Interviewer: A phenylalanine sits on a strand of our target, cobyrinic acid A,C-diamide synthase from Enterobacteriaceae, in a site that mixes aromatic rings with positively charged side chains.

The target sequence is: MAIYAECGGLMYLGSTLEDSGGEIHQMANIIPGHSKMGKRLTRFGYCEAQAMQPTLLAVPGEIVRGHEFHYSDFIPETPAVMACRKVRDGRVLQEWAGGWQTGNTFASYLHVHFAQRPEMLQHWLAAARRVL

The starting design, a 77-residue minibinder, is: MIEKIRELLKKIRVPPYPVQADVDEDLQLTASINYDGEPYGVGSLVEDKGSPEAAVEEVRLELEDVRNLFLELEAAQ

The predicted pose of the binder on its target:
Amino acid sequence: MAIYAECGGLMYLGSTLEDSGGEIHQMANIIPGHSKMGKRLTRFGYCEAQAMQPTLLAVPGEIVRGHEFHYSDFIPETPAVMACRKVRDGRVLQEWAGGWQTGNTFASYLHVHFAQRPEMLQHWLAAARRVL
Amino acid sequence: MIEKIRELLKKIRVPPYPVQADVDEDLQLTASINYDGEPYGVGSLVEDKGSPEAAVEEVRLELEDVRNLFLELEAAQ
Repeated sequence: MAIYAECGGLMYLGSTLEDSGGEIHQMANIIPGHSKMGKRLTRFGYCEAQAMQPTLLAVPGEIVRGHEFHYSDFIPETPAVMACRKVRDGRVLQEWAGGWQTGNTFASYLHVHFAQRPEMLQHWLAAARRVL
Repeated sequence: MIEKIRELLKKIRVPPYPVQADVDEDLQLTASINYDGEPYGVGSLVEDKGSPEAAVEEVRLELEDVRNLFLELEAAQ
């Protein structure tokens, strides 16, 4: 099974979630890592994510465009698989690592509009077939 | 300060899309536009930008980035 998850889906697939009251909840424990809810926006707005290795949506080097808008932090236990950047007028304004993958499960904070690259859906379907 | 920020946010235009924008008590600015039934949110914090005017300008720039993506997607059809 190939699983793609965004934002809240990443937190669900993680190991634990610390809510705004400080209580820690066990989660699905598929993507090793720990989420913490806050009141301050962590990252927000348009960004680009470049695959550093084969991923569910993209082959290495391909860029996926989308946006992030979240009040949480995810503290991963495995390395990220995408190099994320906020770019405006050809200048890199911010860089971070994001997107986490375990087997055929990919999760990130990135909200993606799939119409930008129809190939992204085809990569996902191909990954699902390979598991079978 | 919140009312000043709201007045500035009301002036943001990113045609052809209507803009929804507000600010909370922690001076976090948020805005969104809808495309094909989906909201696209952006934000800014006065604390990070150093002034209300700079935070509002950042929201405007973020909305323009998102609007430009949508225009590109429509042109590719």

How are changes to it judged?

Designer: Each step alters the best design so far, the incumbent, and is compared with it. Every structure here is predicted, and every verdict on binding is computed from those structures, not measured.

Interviewer: What happens with Y35F?

Designer: It scores level with the starting design, which stays the incumbent. On the binder's second strand, Tyr35 rests against the target's His113, and phenylalanine does the same. The hydroxyl appears to add little.

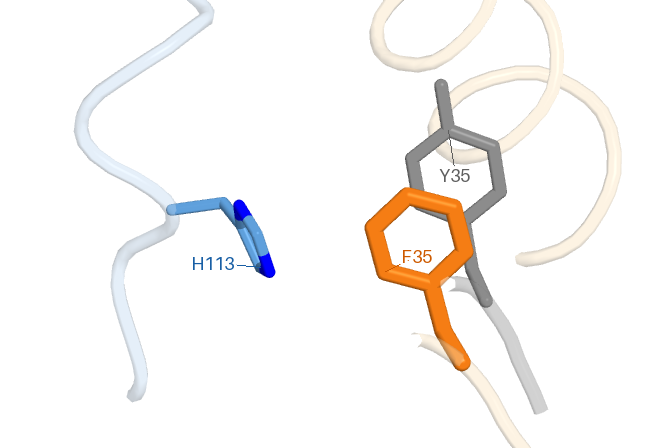
Y35F beside target His113, with the old side chain gray, the new one orange and the target blue. Throughout, dashed lines are the polar contacts of just the one model drawn; some don't hold up in repeat predictions, and the text doesn't count them.

Interviewer: And G43M, on the third strand?

Designer: Predicted binding is weaker, so glycine stays. The binder's Gly43 grazes the target's Leu41, Phe44 and Phe69, while the methionine variant cannot be placed with confidence. There may be too little room for a side chain.

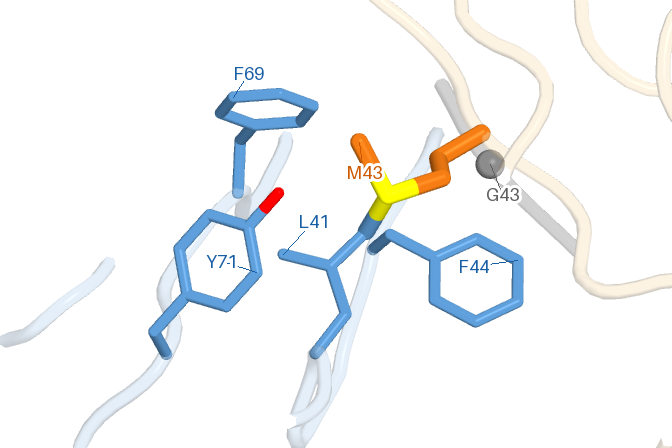
G43M with target Leu41, Phe44, Phe69 and Tyr71.

Interviewer: What about E38W, on the same strand?

Designer: Predicted affinity is essentially unchanged, and the substitution is dropped. Neither glutamate nor tryptophan makes a consistent contact with the target, so the large ring seems to find no partner.

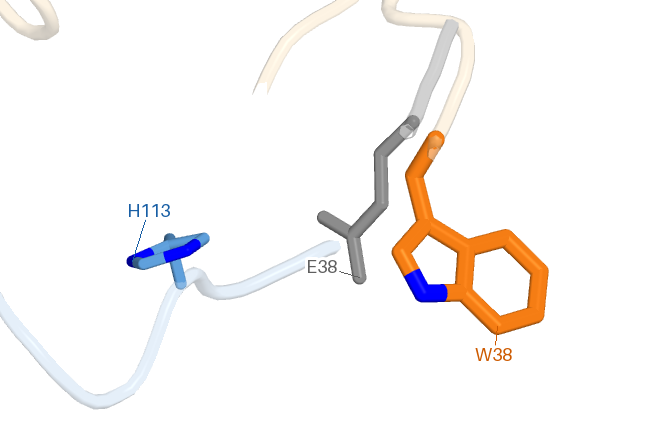
E38W with target His113.

Interviewer: How does T30N fare?

Designer: It scores about the same and is not kept. Thr30, on the binder's second strand, lies against the target's Phe69, which the more polar asparagine only brushes. The binder's Leu45 also loses the target's Phe44, but neither change seems costly.

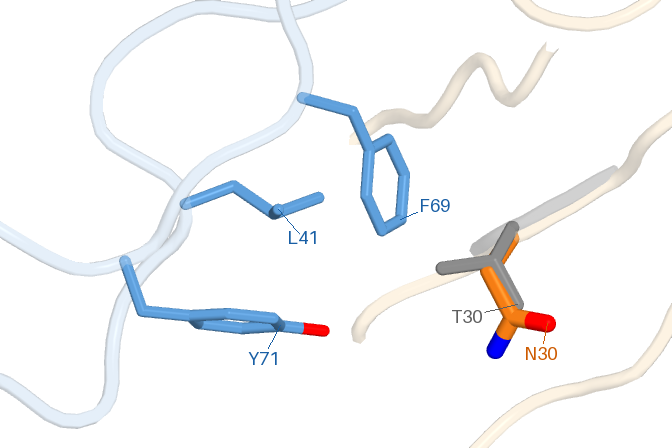
T30N with target Leu41, Phe69 and Tyr71.

Interviewer: And P39S?

Designer: By the model, it is about as likely to bind, so the incumbent stands. Pro39, on the binder's third strand, skims the target's His67, and serine has no lasting contact. A salt bridge from the binder's Asp26 to the target's Lys39 also goes, suggesting it is dispensable.

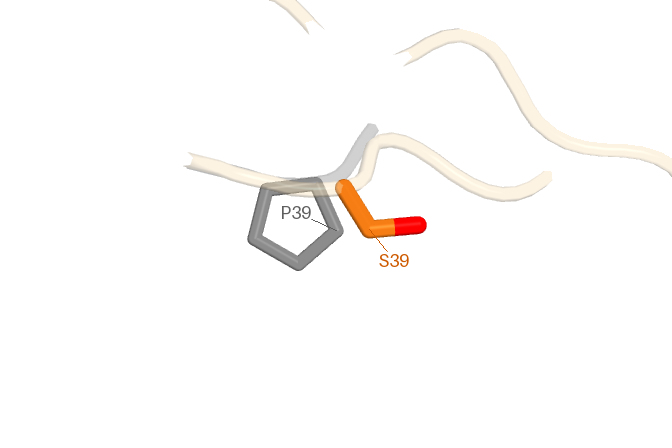
P39S, with no target residue near enough to be drawn.

Interviewer: What does L45F do?

Designer: It scores above the starting design and becomes the incumbent. Leu45, on the binder's third strand, meets the target's Arg40 and Phe44; phenylalanine keeps both and adds Leu41. The broad ring probably covers this patch better. Elsewhere, the binder's Glu62 gains the target's Phe44 and the binder's Val66 gains the target's Gly45, while the binder's Thr30 leaves the target's Phe69.

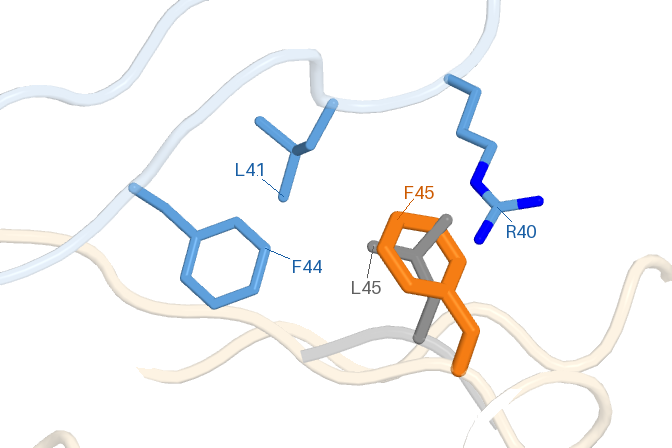
L45F with target Arg40, Leu41 and Phe44.

Interviewer: With that in place, what about V42L?

Designer: Predicted affinity is lower, so valine stays. Val42, on the binder's third strand, lightly touches the target's Phe44, Gly45 and Phe69, and leucine adds only a faint contact with Leu41. Meanwhile, the binder's Gly41 loses its backbone hydrogen bond to the target's His67, and the binder's Val66 loses the target's Gly45 and Tyr46. The longer side chain may nudge the surfaces apart.

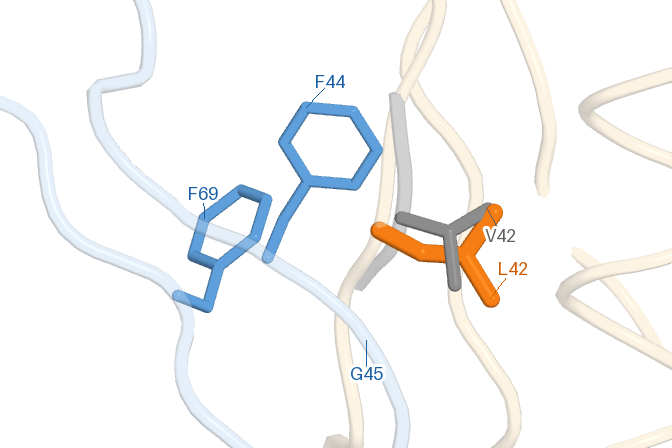
V42L with target Phe44, Gly45 and Phe69.

Interviewer: And next door, G41P?

Designer: That scores below the incumbent and is set aside. Proline leans on the target's Phe69, but glycine's backbone hydrogen bond to the target's His67 disappears, as do the binder's Val66 contacts with the target's Gly45 and Tyr46. Proline lacks an amide hydrogen and restricts the backbone, which likely suits this strand poorly.

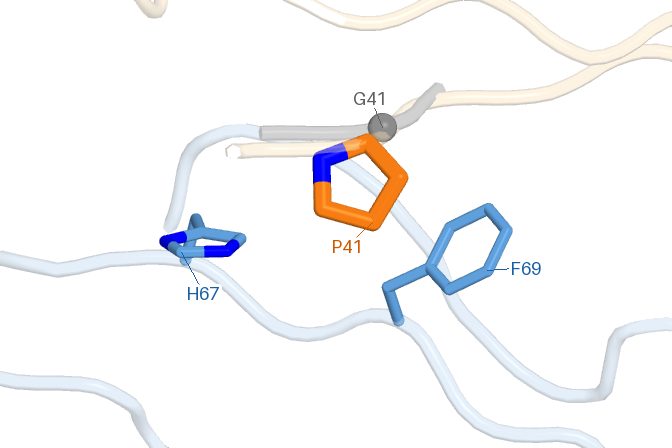
G41P with target His67 and Phe69.

Interviewer: What comes of F45I?

Designer: The variant is less likely to bind, by the model, and phenylalanine remains. Isoleucine keeps the target's Arg40 but loses Leu41 and Phe44. Other contacts shuffle: the binder's Glu62, for example, trades the target's Phe44 for a hydrogen bond to the backbone of the target's Tyr46. A shorter, branched side chain apparently cannot span what the ring does.

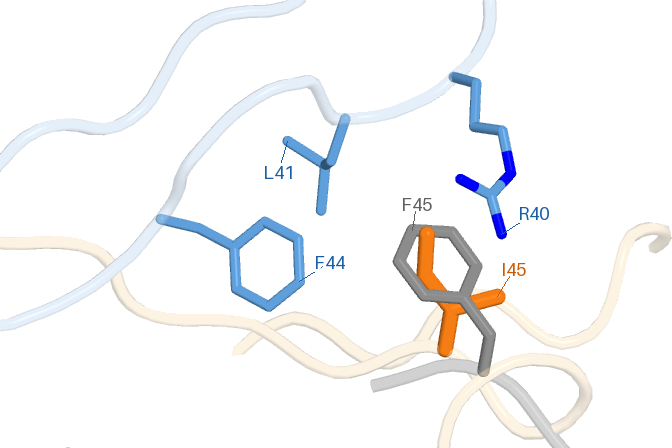
F45I with target Arg40, Leu41 and Phe44.

Interviewer: On the second helix, how does L73I do?

Designer: Predicted binding holds steady, and leucine is retained. Both side chains touch the target's His113 and Gln116, and isoleucine also reaches Ala115. Among other shifts, the binder's Asp36 gains a hydrogen bond to the target's His113, while the binder's Val66 loses the target's Gly45. Extra contacts need not improve a design.

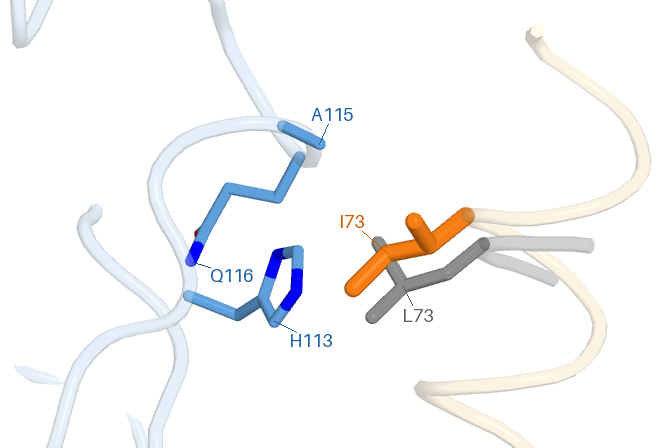
L73I with target His113, Ala115 and Gln116.

Interviewer: And E62Y?

Designer: It scores below the incumbent, so glutamate stays. Glu62, on the binder's second helix, lies against the target's Phe44 and forms salt bridges with its Lys86 and Arg88. Tyrosine still touches Phe44 and Lys86 but has no charge to pair, which plausibly explains the drop. The binder's Glu58 also loses its bridge to the target's Arg88.

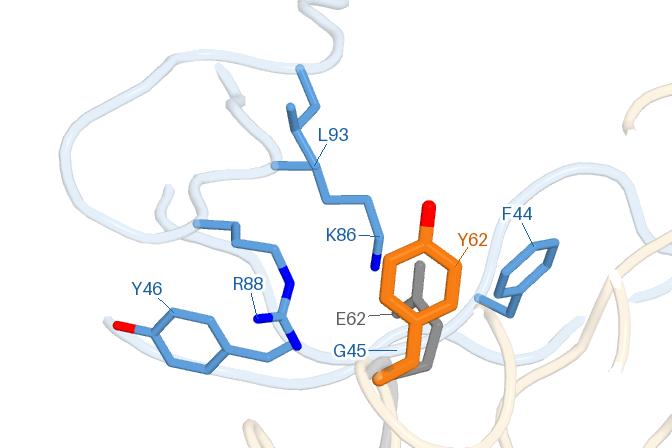
E62Y with target residues including Phe44, Lys86 and Arg88.

Interviewer: What about E58H+E72D?

Designer: Predicted affinity is higher, and both join L45F in the incumbent. Both sit on the binder's second helix. Position 58 exchanges a salt bridge with the target's Arg88 for histidine contact with its Phe44. The shorter Asp72 keeps the salt bridge to the target's Arg65 and now also nestles against it. Either ring packing or a snugger charge pair could help, but the substitutions arrive together, so neither can take the credit.

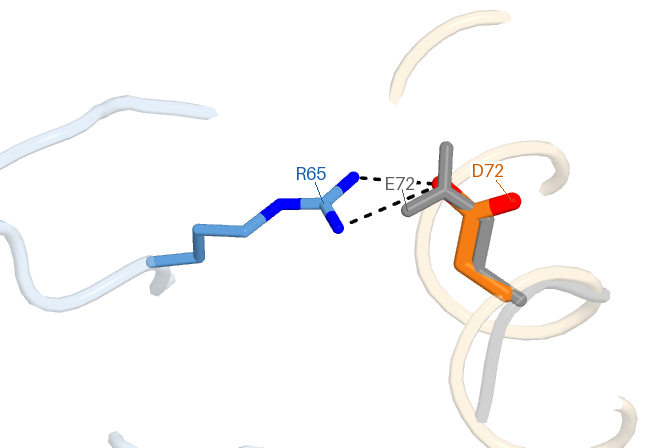
E72D with target Arg65.

Interviewer: How does L61S compare?

Designer: It scores far below the incumbent and is discarded. Leu61, on the binder's second helix, only grazes the target's Arg88, yet serine leaves the model without a reliable binding arrangement. That faint contact does not explain the drop; leucine may support the binder's own fold.

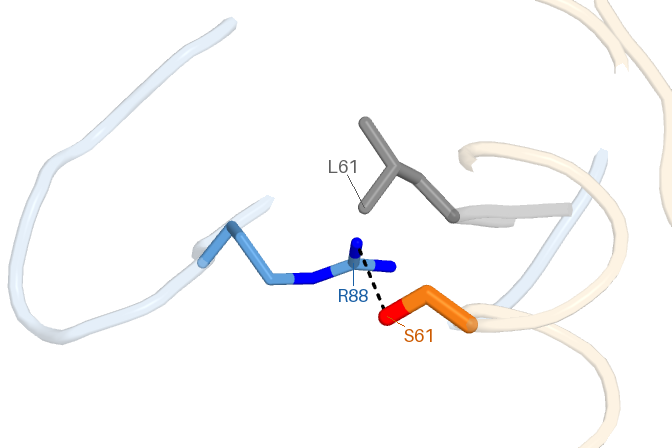
L61S with target Arg88.

Interviewer: And E25W, in a loop?

Designer: There is no real change in predicted binding, so the incumbent stands. The binder's Glu25 just brushes the target's Lys39, and tryptophan makes no persistent contact. This position looks peripheral.

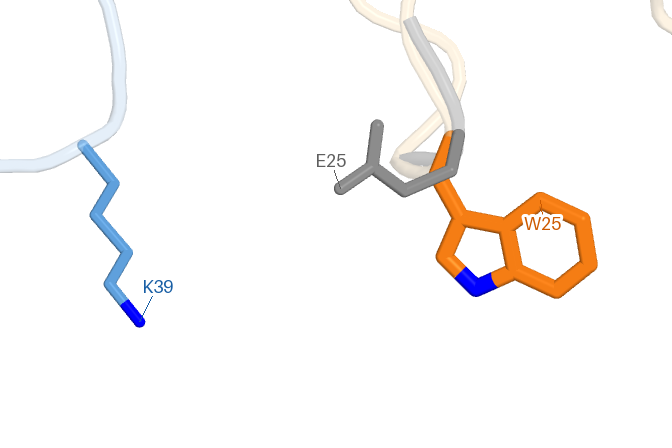
E25W with target Lys39.

Interviewer: What does L61K give?

Designer: A design far less likely to bind, by the model, so leucine stays. In place of leucine's light touch on the target's Arg88, there is no trustworthy placement at all. Lysine might repel that arginine, but neutral serine also does badly, so losing hydrophobic support within the binder is the more consistent guess.

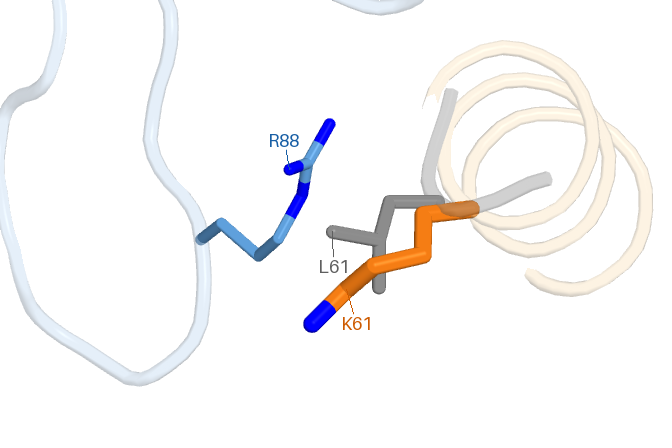
L61K with target Arg88.

Interviewer: And F45Q?

Designer: Predicted binding is much weaker, and the ring is kept. Glutamine holds on to the target's Arg40 but gives up Leu41 and Phe44. The binder's Asp72 also sits less snugly on the target's Arg65, and a salt bridge gained between the binder's Glu47 and the target's Arg40 does not compensate. A polar amide seems a poor match for this greasy patch.

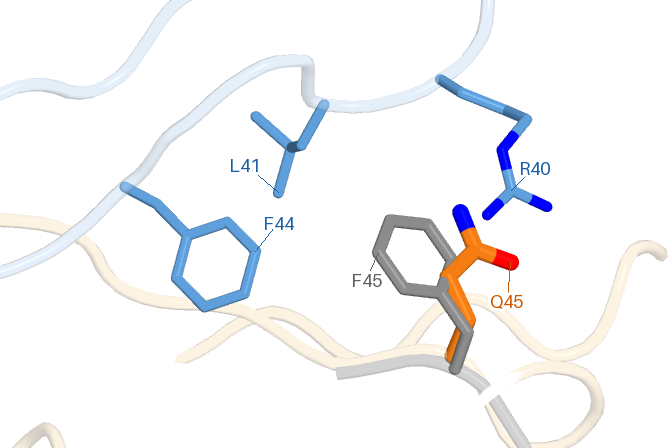
F45Q with target Arg40, Leu41 and Phe44.

Interviewer: What happens with Q28E+V42R?

Designer: Predicted affinity is far lower, and neither is carried forward. In the incumbent, Gln28 on the second strand hydrogen-bonds to the backbone of the target's Leu41, and the binder's Val42 skims the target's Leu41, Phe44, Gly45 and Phe69. The variant has no dependable modelled position. Glutamate may break that bond, or arginine may crowd a nonpolar spot, but this step cannot separate them.

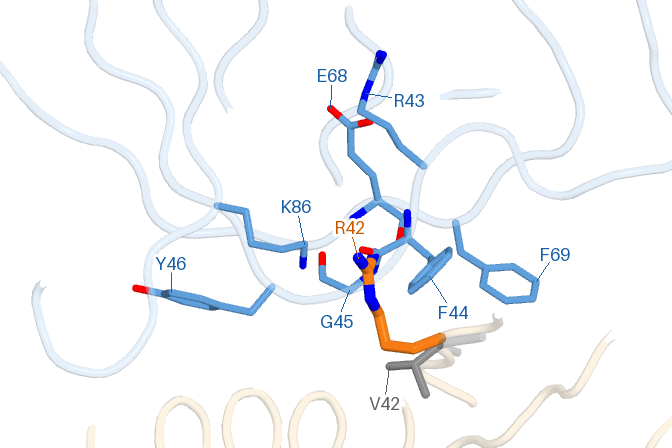
V42R, with the variant laid onto the earlier design's pose, among target residues including Phe44, Gly45 and Phe69.

Interviewer: How about L69W?

Designer: Predicted binding is stronger, making this the new incumbent. Leu69, on the binder's second helix, contacts the target's Tyr46 and Arg65. Tryptophan keeps those and extends to the target's Gly66, His67 and His113. Its wide, flat ring probably fills a surface that leucine only partly covers, whereas tryptophan at binder positions 25 and 38 finds nothing to rest on.

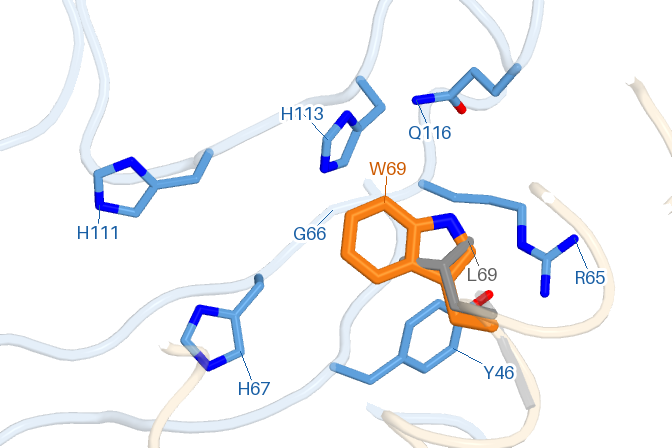
L69W with target residues including Tyr46, Arg65, Gly66, His67 and His113.

Interviewer: And G43I?

Designer: It scores far below the incumbent, so glycine remains. The binder's Gly43 lightly touches the target's Leu41 and Phe44, and isoleucine presses on both and on Phe69. But the target's Leu41 loses its backbone hydrogen bond with the binder's Gln28 and its contact with the binder's Phe45. As with methionine, added bulk seems to disturb a close fit.

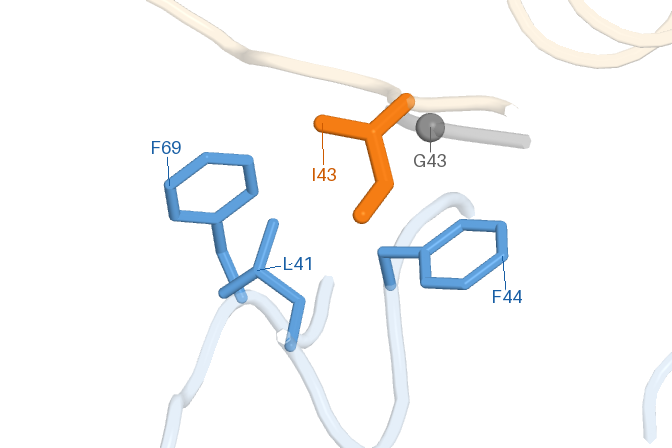
G43I with target Leu41, Phe44 and Phe69.

Interviewer: Which design comes out best overall?

Designer: The one carrying L45F+E58H+L69W+E72D. It scores far above the start, and its interface is predicted with confidence.

Its sequence is: MIEKIRELLKKIRVPPYPVQADVDEDLQLTASINYDGEPYGVGSFVEDKGSPEAAVEHVRLELEDVRNWFLDLEAAQ

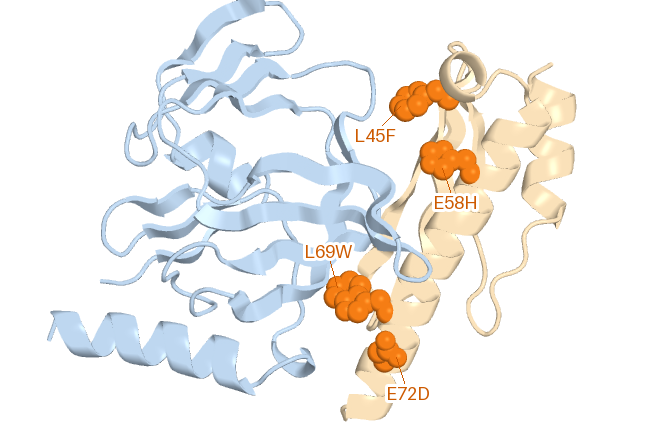
The whole final complex, with the target pale blue, the binder pale orange and side chains that differ from the start as orange spheres.

Interviewer: So what does this target want from a binder?

Designer: The predictions favor aromatic rings where there is a surface to cover: the binder's Phe45 against the target's Arg40 and Leu41, and the binder's Trp69 across the target's Tyr46, Arg65, Gly66, His67 and His113. The binder's Tyr35, Tyr40 and Leu73 also gather around that His113, with phenylalanine tolerated at 35 and isoleucine at 73.

They also favor acidic side chains along the second helix. The binder's Glu62 pairs with the target's Lys86 and Arg88, its Asp65 with the target's Arg88, and its Asp72 with the target's Arg65. The binder's His58 lies on the target's Phe44, though its benefit is seen only together with Asp72.

Along the binder's strands, the predictions favor a close approach, with Gln28 bonding to the backbone of the target's Leu41, the Gly41 backbone bonding to the target's His67, valine at 42 and glycine at 43. In the binder, they argue against proline at 41, extra bulk at 42 or 43, giving up the ring at 45, swapping the charge at 62 for tyrosine, and putting a polar or charged residue in place of Leu61, even though it scarcely meets the target.